The starting design was a helical minibinder of 67 residues, set against prefoldin subunit alpha from a Nitrososphaerales archaeon. All structures and binding effects described here are computed estimates that experiments would have to confirm.

Target sequence: MSDQERIQSLAMELRMLEGYFGEINTRESLLARAIVESRAALEAIRSFPSNETSDVLVPIGGGVFIEVSAKPPDKLLVSIGADVMIEKTKDGAVSFLEERIKELENAISNLEGQKAELAKRIESNRAIISSILEKQKKTQ

Starting binder: SKRLLKIIAMARNQIIEKAVEIFQKGLDKKEIDELIDEFVDELAEKFPDLTEEDLEEIKKFIQKLVQ

The binder's first helix lay along the target's helical stretch from S29 to V36, with I16, A19, V20 and F23 gathered around the target's V36. Near its start, the same helix reached the target's strand residues L57 and E67. The binder's third helix placed F61, K64 and L65 against a patch formed by the target's R39, A40 and E43.

## Candidate 1

R12Q, V20P and F23Y changed an arginine that grazed the target's E37, a valine on its A32, R33 and V36, and a phenylalanine on its A32, I35, V36 and I108. Given these mutations, predicted binding stayed about level. Q12 reached the target's A40, P20 shifted toward its S29, and both P20 and Y23 left V36. The binder's L5 gained strand contacts while its K6 lost a salt bridge, so gains and losses may have cancelled.

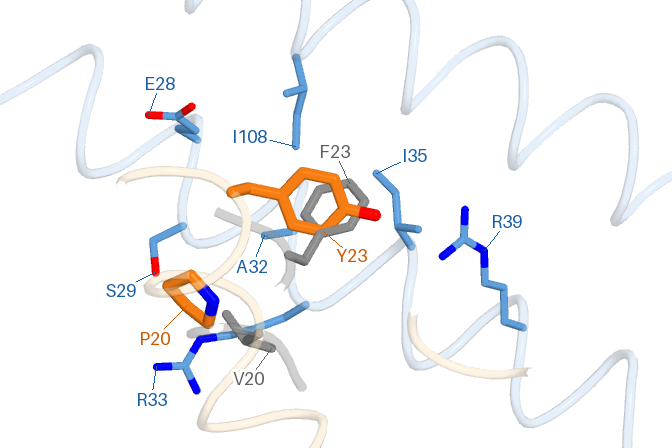
F23Y and V20P near target A32, R33 and I35, with the old binder laid onto the new pose (old side chains gray, new ones orange, target residues blue). Each close-up shows one of several predicted models, with close polar atoms joined by dashes; only those that persist from model to model count as bonds in the text.

## Candidate 2

F23Y returned with F61Y and Q67A. F61 had rested on the target's A40 and E43, and Q67 had made a backbone hydrogen bond to its R39. The prediction was for binding much like the running best's. The tyrosines kept only part of the old packing, but A67 retained the hydrogen bond, which evidently did not need glutamine's side chain.

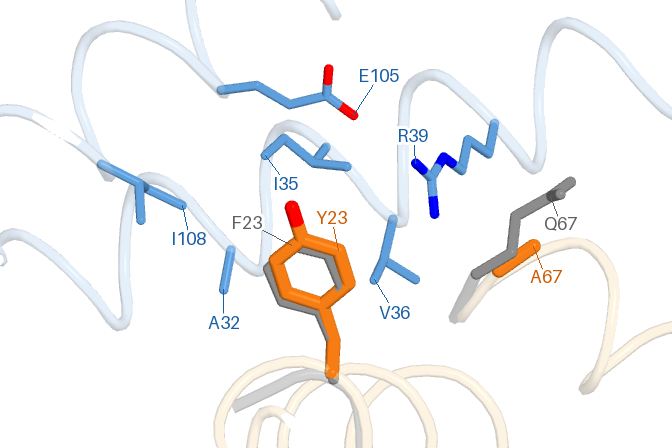
F23Y and Q67A with target A32, I35 and R39.

## Candidate 3

I16T, E17R and L65F altered packing on the target's V36, a salt bridge to its R33, and a leucine set among its V36, R39 and A40. Following these mutations, the binder was predicted to bind far more weakly. No reliable pose emerged. Arginine facing arginine could repel, and both hydrophobic contacts had changed shape, but the causes could not be separated.

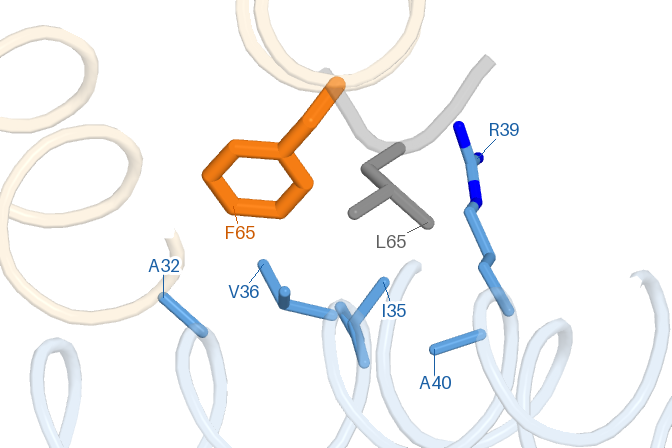
L65F with target V36, R39 and A40.

## Candidate 4

I16F and A19D replaced two residues on the target's V36, while K64A removed the lysine paired with its E43. Together they rendered the binder far less potent in the prediction. Its placement became uncertain. A carboxylate beside valine is costly to strip of water, and the missing salt bridge may have added to the damage.

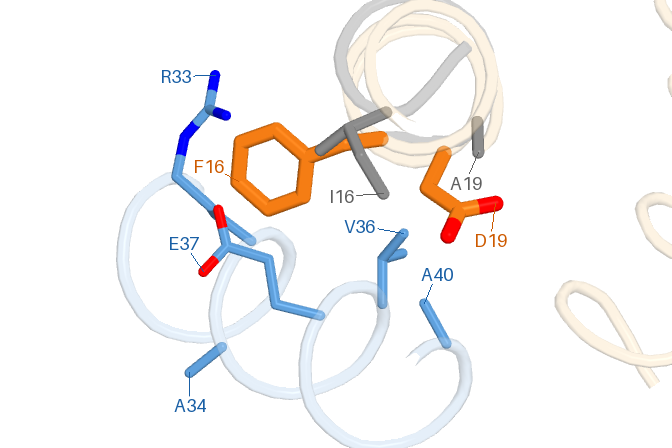
I16F and A19D near target V36 and E37, with the variant laid onto the earlier pose.

## Candidate 5

A9V, R12E, I16R and F61A changed residues touching, respectively, the target's L57, E37 (lightly), V36, and A40 with E43. They left a much weaker predicted binder, with no dependable pose. Putting a charge against V36 and removing an aromatic ring plausibly undermined the packing of both helices.

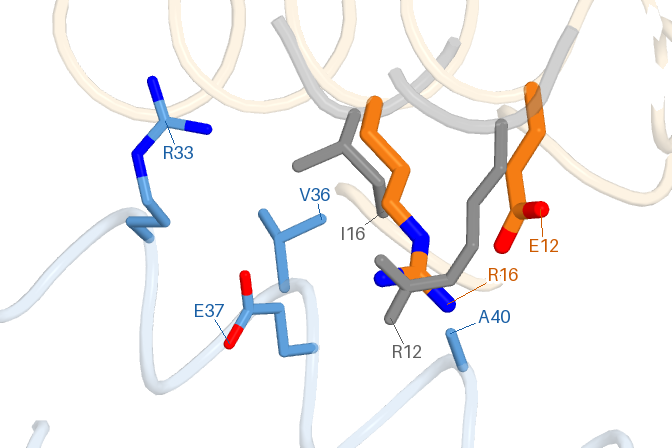
I16R and R12E with target R33, V36 and E37.

## Candidate 6

K6A removed a lysine touching the target's L57 and E67, while F61N and L65E replaced the hydrophobic pair over its A40. Modelling suggested far poorer binding and could not settle on a pose. Polar side chains probably covered that alanine poorly, and the binder's K6 salt bridge was necessarily gone too.

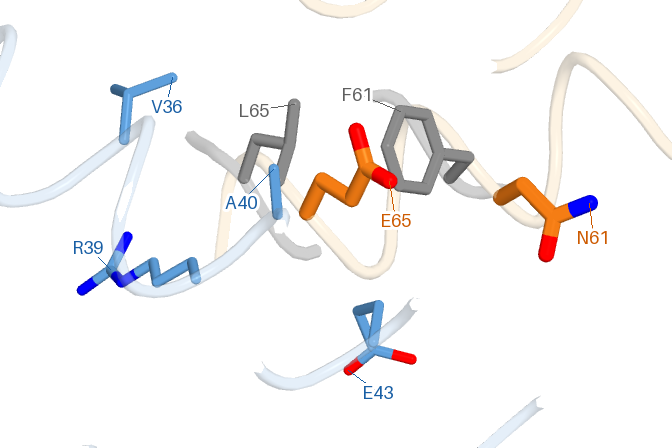
L65E and F61N near target R39, A40 and E43, with the variant laid onto the earlier pose.

## Candidate 7

R12E, E17R, V20L and L65F changed a light contact with the target's E37, the salt bridge to its R33, and two residues flanking its V36. Predicted binding dropped steeply, and no trustworthy pose remained. The first two mutations set like charges near each other, and the larger hydrophobic side chains may have crowded the target's helix.

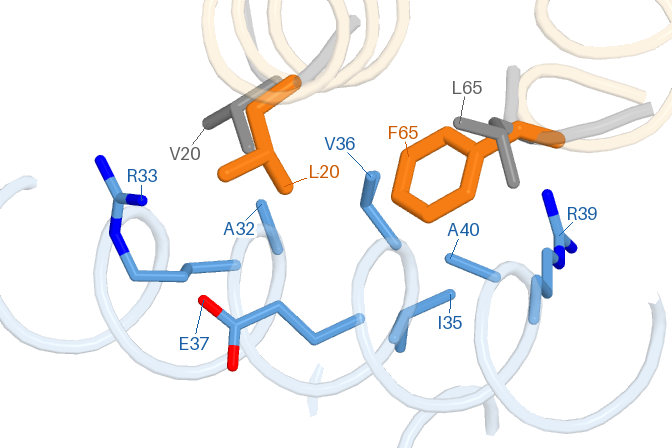
L65F and V20L around target V36, with the variant laid onto the earlier pose.

## Candidate 8

I16F, Q24E and Q67D replaced residues contacting the target's V36, its S29 and A32, and its R39, respectively. This candidate was expected to bind more loosely. F16 extended to the target's E37 and E24 hydrogen-bonded to its S29, but D67 lost the backbone bond to R39. That loss, or a poorly fitting ring at position 16, may have outweighed the additions.

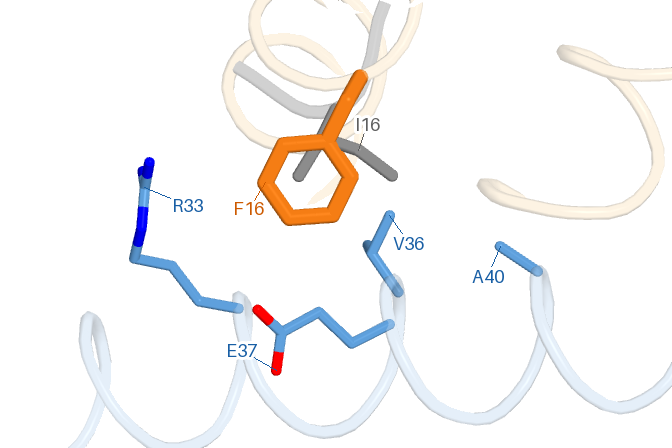
I16F with target V36 and E37.

## Candidate 9

L5M changed a residue with no stable target contact, while V20T, F23Y and Q24A changed the cluster around the target's A32. Afterwards, modelled binding was about as strong as before. T20 kept the target's A32 and R33, Y23 kept its A32, I35 and V36, and A24 only brushed A32. The binder's E17 and Q67 lost their bonds to the target, so the contacts do not readily explain the tie.

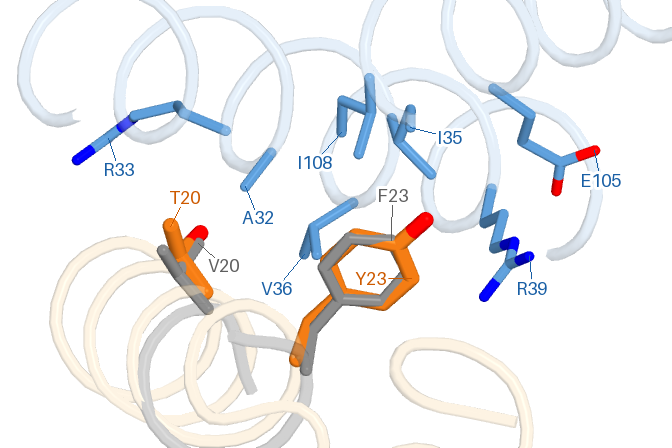
F23Y and V20T with target A32, R33, I35 and V36.

## Candidate 10

A9W, E17V, K64Y and L65E replaced an alanine on the target's L57, the partners of its R33 and E43, and the leucine on its V36, R39 and A40. They rendered the binder much less potent by computed estimate, without a credible pose. Lost charge pairs, a bulky tryptophan and an acid in a hydrophobic spot could all have contributed.

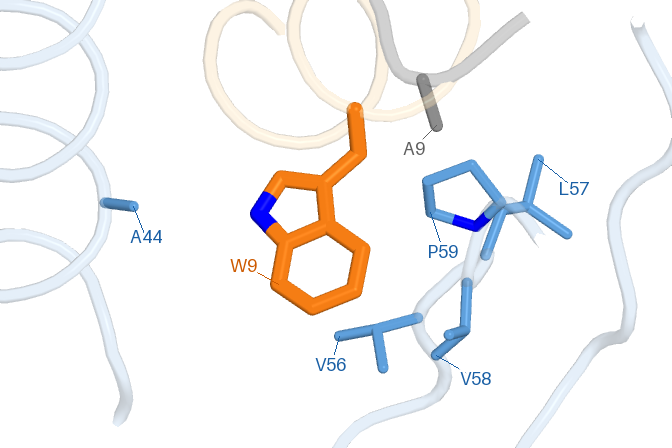
A9W with target V56, L57 and V58.

## Candidate 11

A9V, E17L and Q67M changed contacts with the target's L57, R33 and R39, respectively. They left a weaker predicted binder. V9 additionally reached the target's F65, but L17 and M67 only skimmed their arginines. The extra hydrophobic contact apparently did not repay the lost polar bonds.

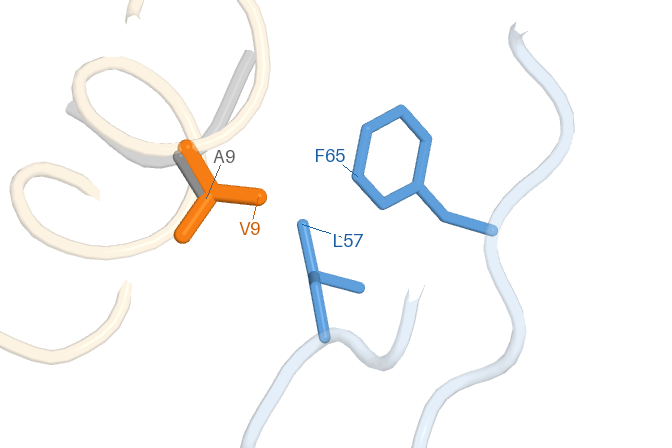
A9V with target L57 and F65.

## Candidate 12

E17R, K64I and Q67E altered the salt bridges to the target's R33 and E43 and the residue hydrogen-bonded to its R39. The calculation suggested poorer binding. The binder's new E67 kept the backbone bond, but R17 had no lasting contact and I64 made only slight ones. The binder's K6 also lost its bridge to the target's E67, making weakened charge pairing a likely cause.

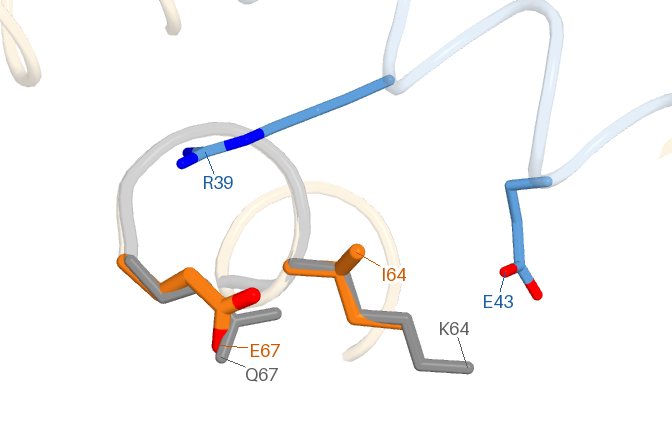
K64I and Q67E with target R39 and E43.

## Candidate 13

K2E and L5R changed residues without stable target contacts. E17D shortened the partner of the target's R33, and V20T added a hydroxyl beside its A32, R33 and V36. Predicted binding rose, and all four mutations were carried forward as the new running best.

R5 packed on the target's P49 and hydrogen-bonded to its S54. D17 kept the R33 bridge, T20 stayed on A32 and R33, and the binder's K6 gained a bridge to the target's D55. The binder's E2 also touched D55, despite like charges there and at the target's E67. A firmer hold on the strands probably helped, though no mutation was isolated.

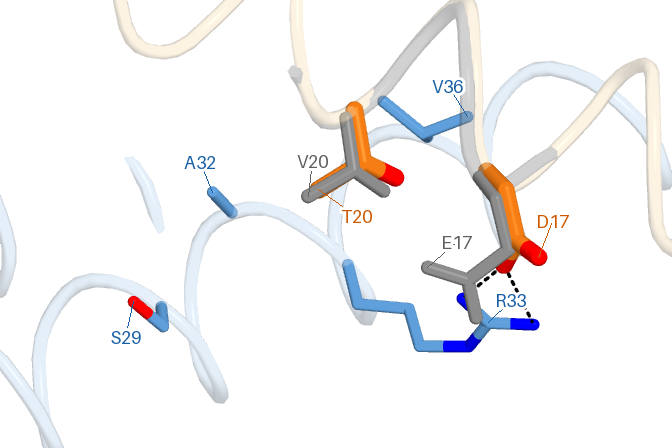
V20T and E17D with target A32, R33 and V36.

## Candidate 14

R5I, Q24F and F61N replaced the arginine on the target's P49 and S54, a glutamine now hydrogen-bonded to its S29, and the ring on its A40 and E43. The prediction was for far looser binding, with the pose unresolved. Neither isoleucine nor phenylalanine can supply a side-chain hydrogen bond, and asparagine probably could not replace the ring's packing.

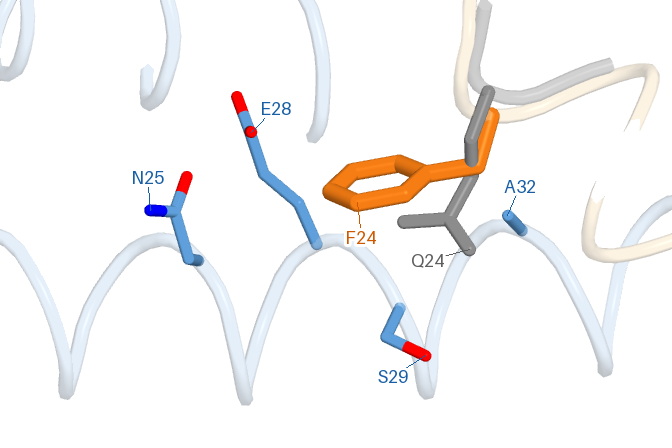
Q24F with target E28, S29 and A32.

## Candidate 15

M10R changed a residue on the target's L57, F23Y revisited the ring on its A32, I35, V36 and I108, and E31D altered a binder loop residue with no stable contact. Following these mutations, the binder was predicted to bind more strongly, and all three entered the running best.

R10 still packed on L57, as arginine's long aliphatic stem allows. Y23 gave up I108, D31 made no lasting contact, and the binder's E2 gained a hydrogen bond to the backbone of the target's D55. That bond may have helped, but the contacts explain little. F23Y had previously appeared only in ties.

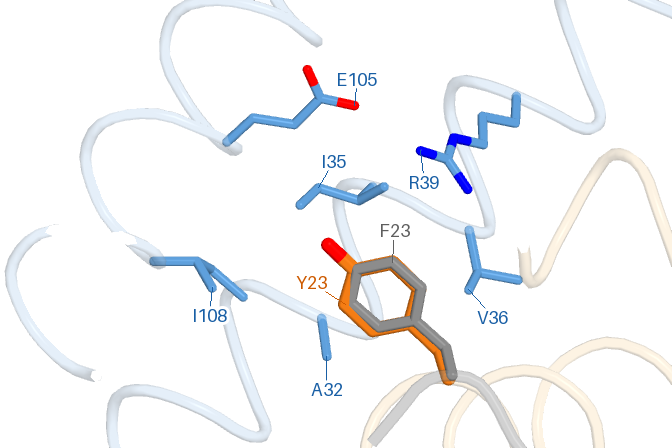
F23Y with target A32, I35, V36 and I108.

## Candidate 16

E2F, R10K, I16L and F61L changed residues on, respectively, the target's D55, its L57, its R33, V36 and E37, and its A40 and E43. They rendered the binder far less potent in the model. F2 and K10 had no stable contacts, L16 kept only R33, and L61 only E43. The binder's K6 also lost D55. Even leucine for isoleucine accompanied lost packing, suggesting that shape mattered as well as hydrophobicity.

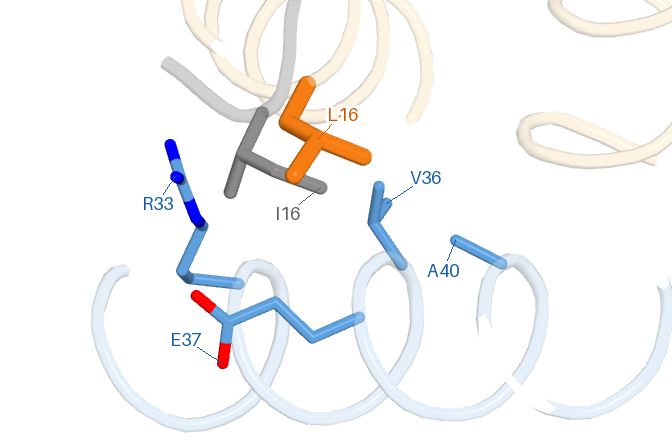
I16L with target R33, V36 and E37.

## Candidate 17

T20Q, Y23W and V66W enlarged two residues around the target's A32 and one that grazed its R39. They left a much weaker predicted binder, which could not be placed reliably. Crowding was a plausible cause, since a surface built on alanine lets its partners sit close to the backbone.

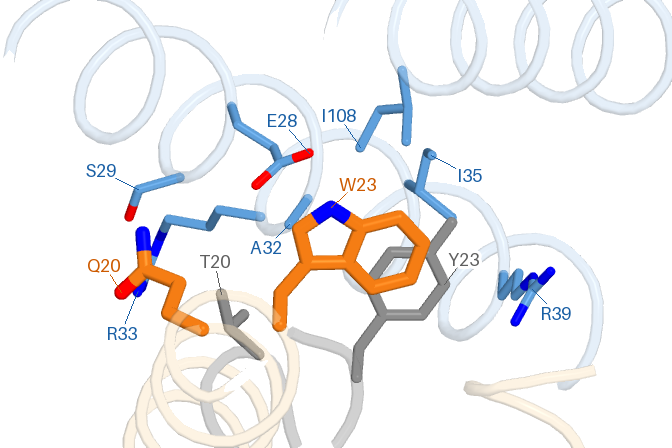
Y23W and T20Q near target A32, R33 and I35, with the variant laid onto the earlier pose.

## Candidate 18

K25M and E53D changed binder residues without stable contacts. F61Y altered the ring on the target's A40 and E43, and Q67A a residue now only brushing its R39. Modelling suggested essentially unchanged binding, so none was kept. Y61 touched only E43 and the binder's R10 left the target's L57. In possible compensation, A67 restored the backbone bond to R39 and the binder's E2 bonded to the target's S54.

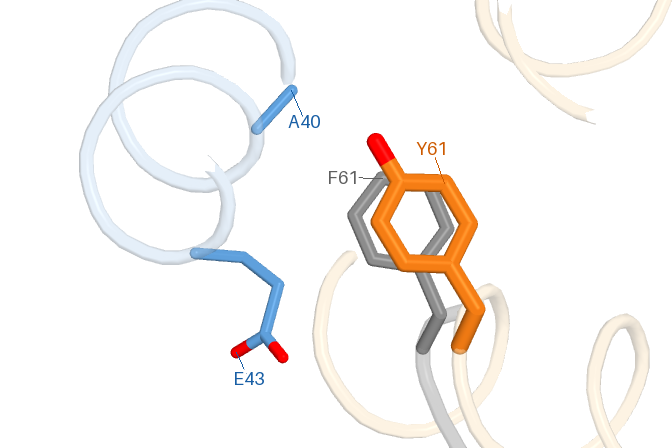
F61Y with target A40 and E43.

## Candidate 19

I16R, L27N, K64Y and L65E replaced both aliphatic residues flanking the target's V36 at positions 16 and 65, a leucine on its I108, and the partner of its E43. Predicted binding fell sharply, with no convincing pose. Charged or polar groups on these hydrophobic surfaces, together with the lost salt bridge, were the likely causes.

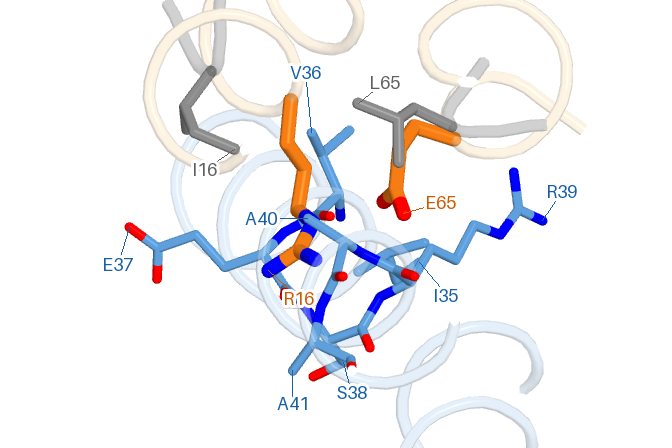
I16R and L65E near target V36, R39 and A40, with the variant laid onto the earlier pose.

## The final design

The best design was candidate 15, which carried K2E, L5R, M10R, E17D, V20T, F23Y and E31D. It was predicted to bind better than the start, and its interface was modelled with confidence.

Final binder: SERLRKIIARARNQIIDKATEIYQKGLDKKDIDELIDEFVDELAEKFPDLTEEDLEEIKKFIQKLVQ

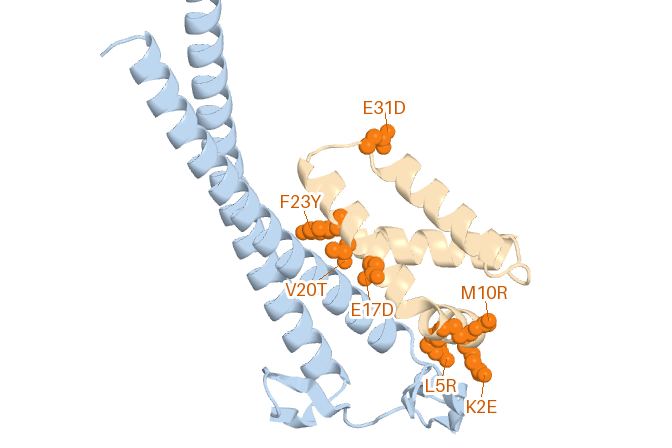
The final complex, with the target pale blue, the binder pale orange, and side chains that differ from the start as orange spheres.

## What this target wants

The predictions favored a closely fitted hydrophobic centre over the target's V36 and A40, supplied by the binder's I16 and L65, with phenylalanine or tyrosine at 61. Every candidate that changed 16 or 65 fared worse, although always alongside other mutations. Around the target's A32, the models accepted a compact residue at binder position 20 and phenylalanine or tyrosine at 23.

Around that centre, they favored complementary charges: an acid at binder position 17 for the target's R33, K64 for its E43, and K6 for its D55 and E67. The final binder also paired its D28 with the target's K115 and set its L27 on the target's I108. Toward the strands, the better candidates used R5 to reach the target's P49 and S54 while keeping its L57 covered.

The predictions argued against charges over the target's V36, small or polar replacements for the binder's F61, an arginine facing the target's R33, and added bulk around its A32.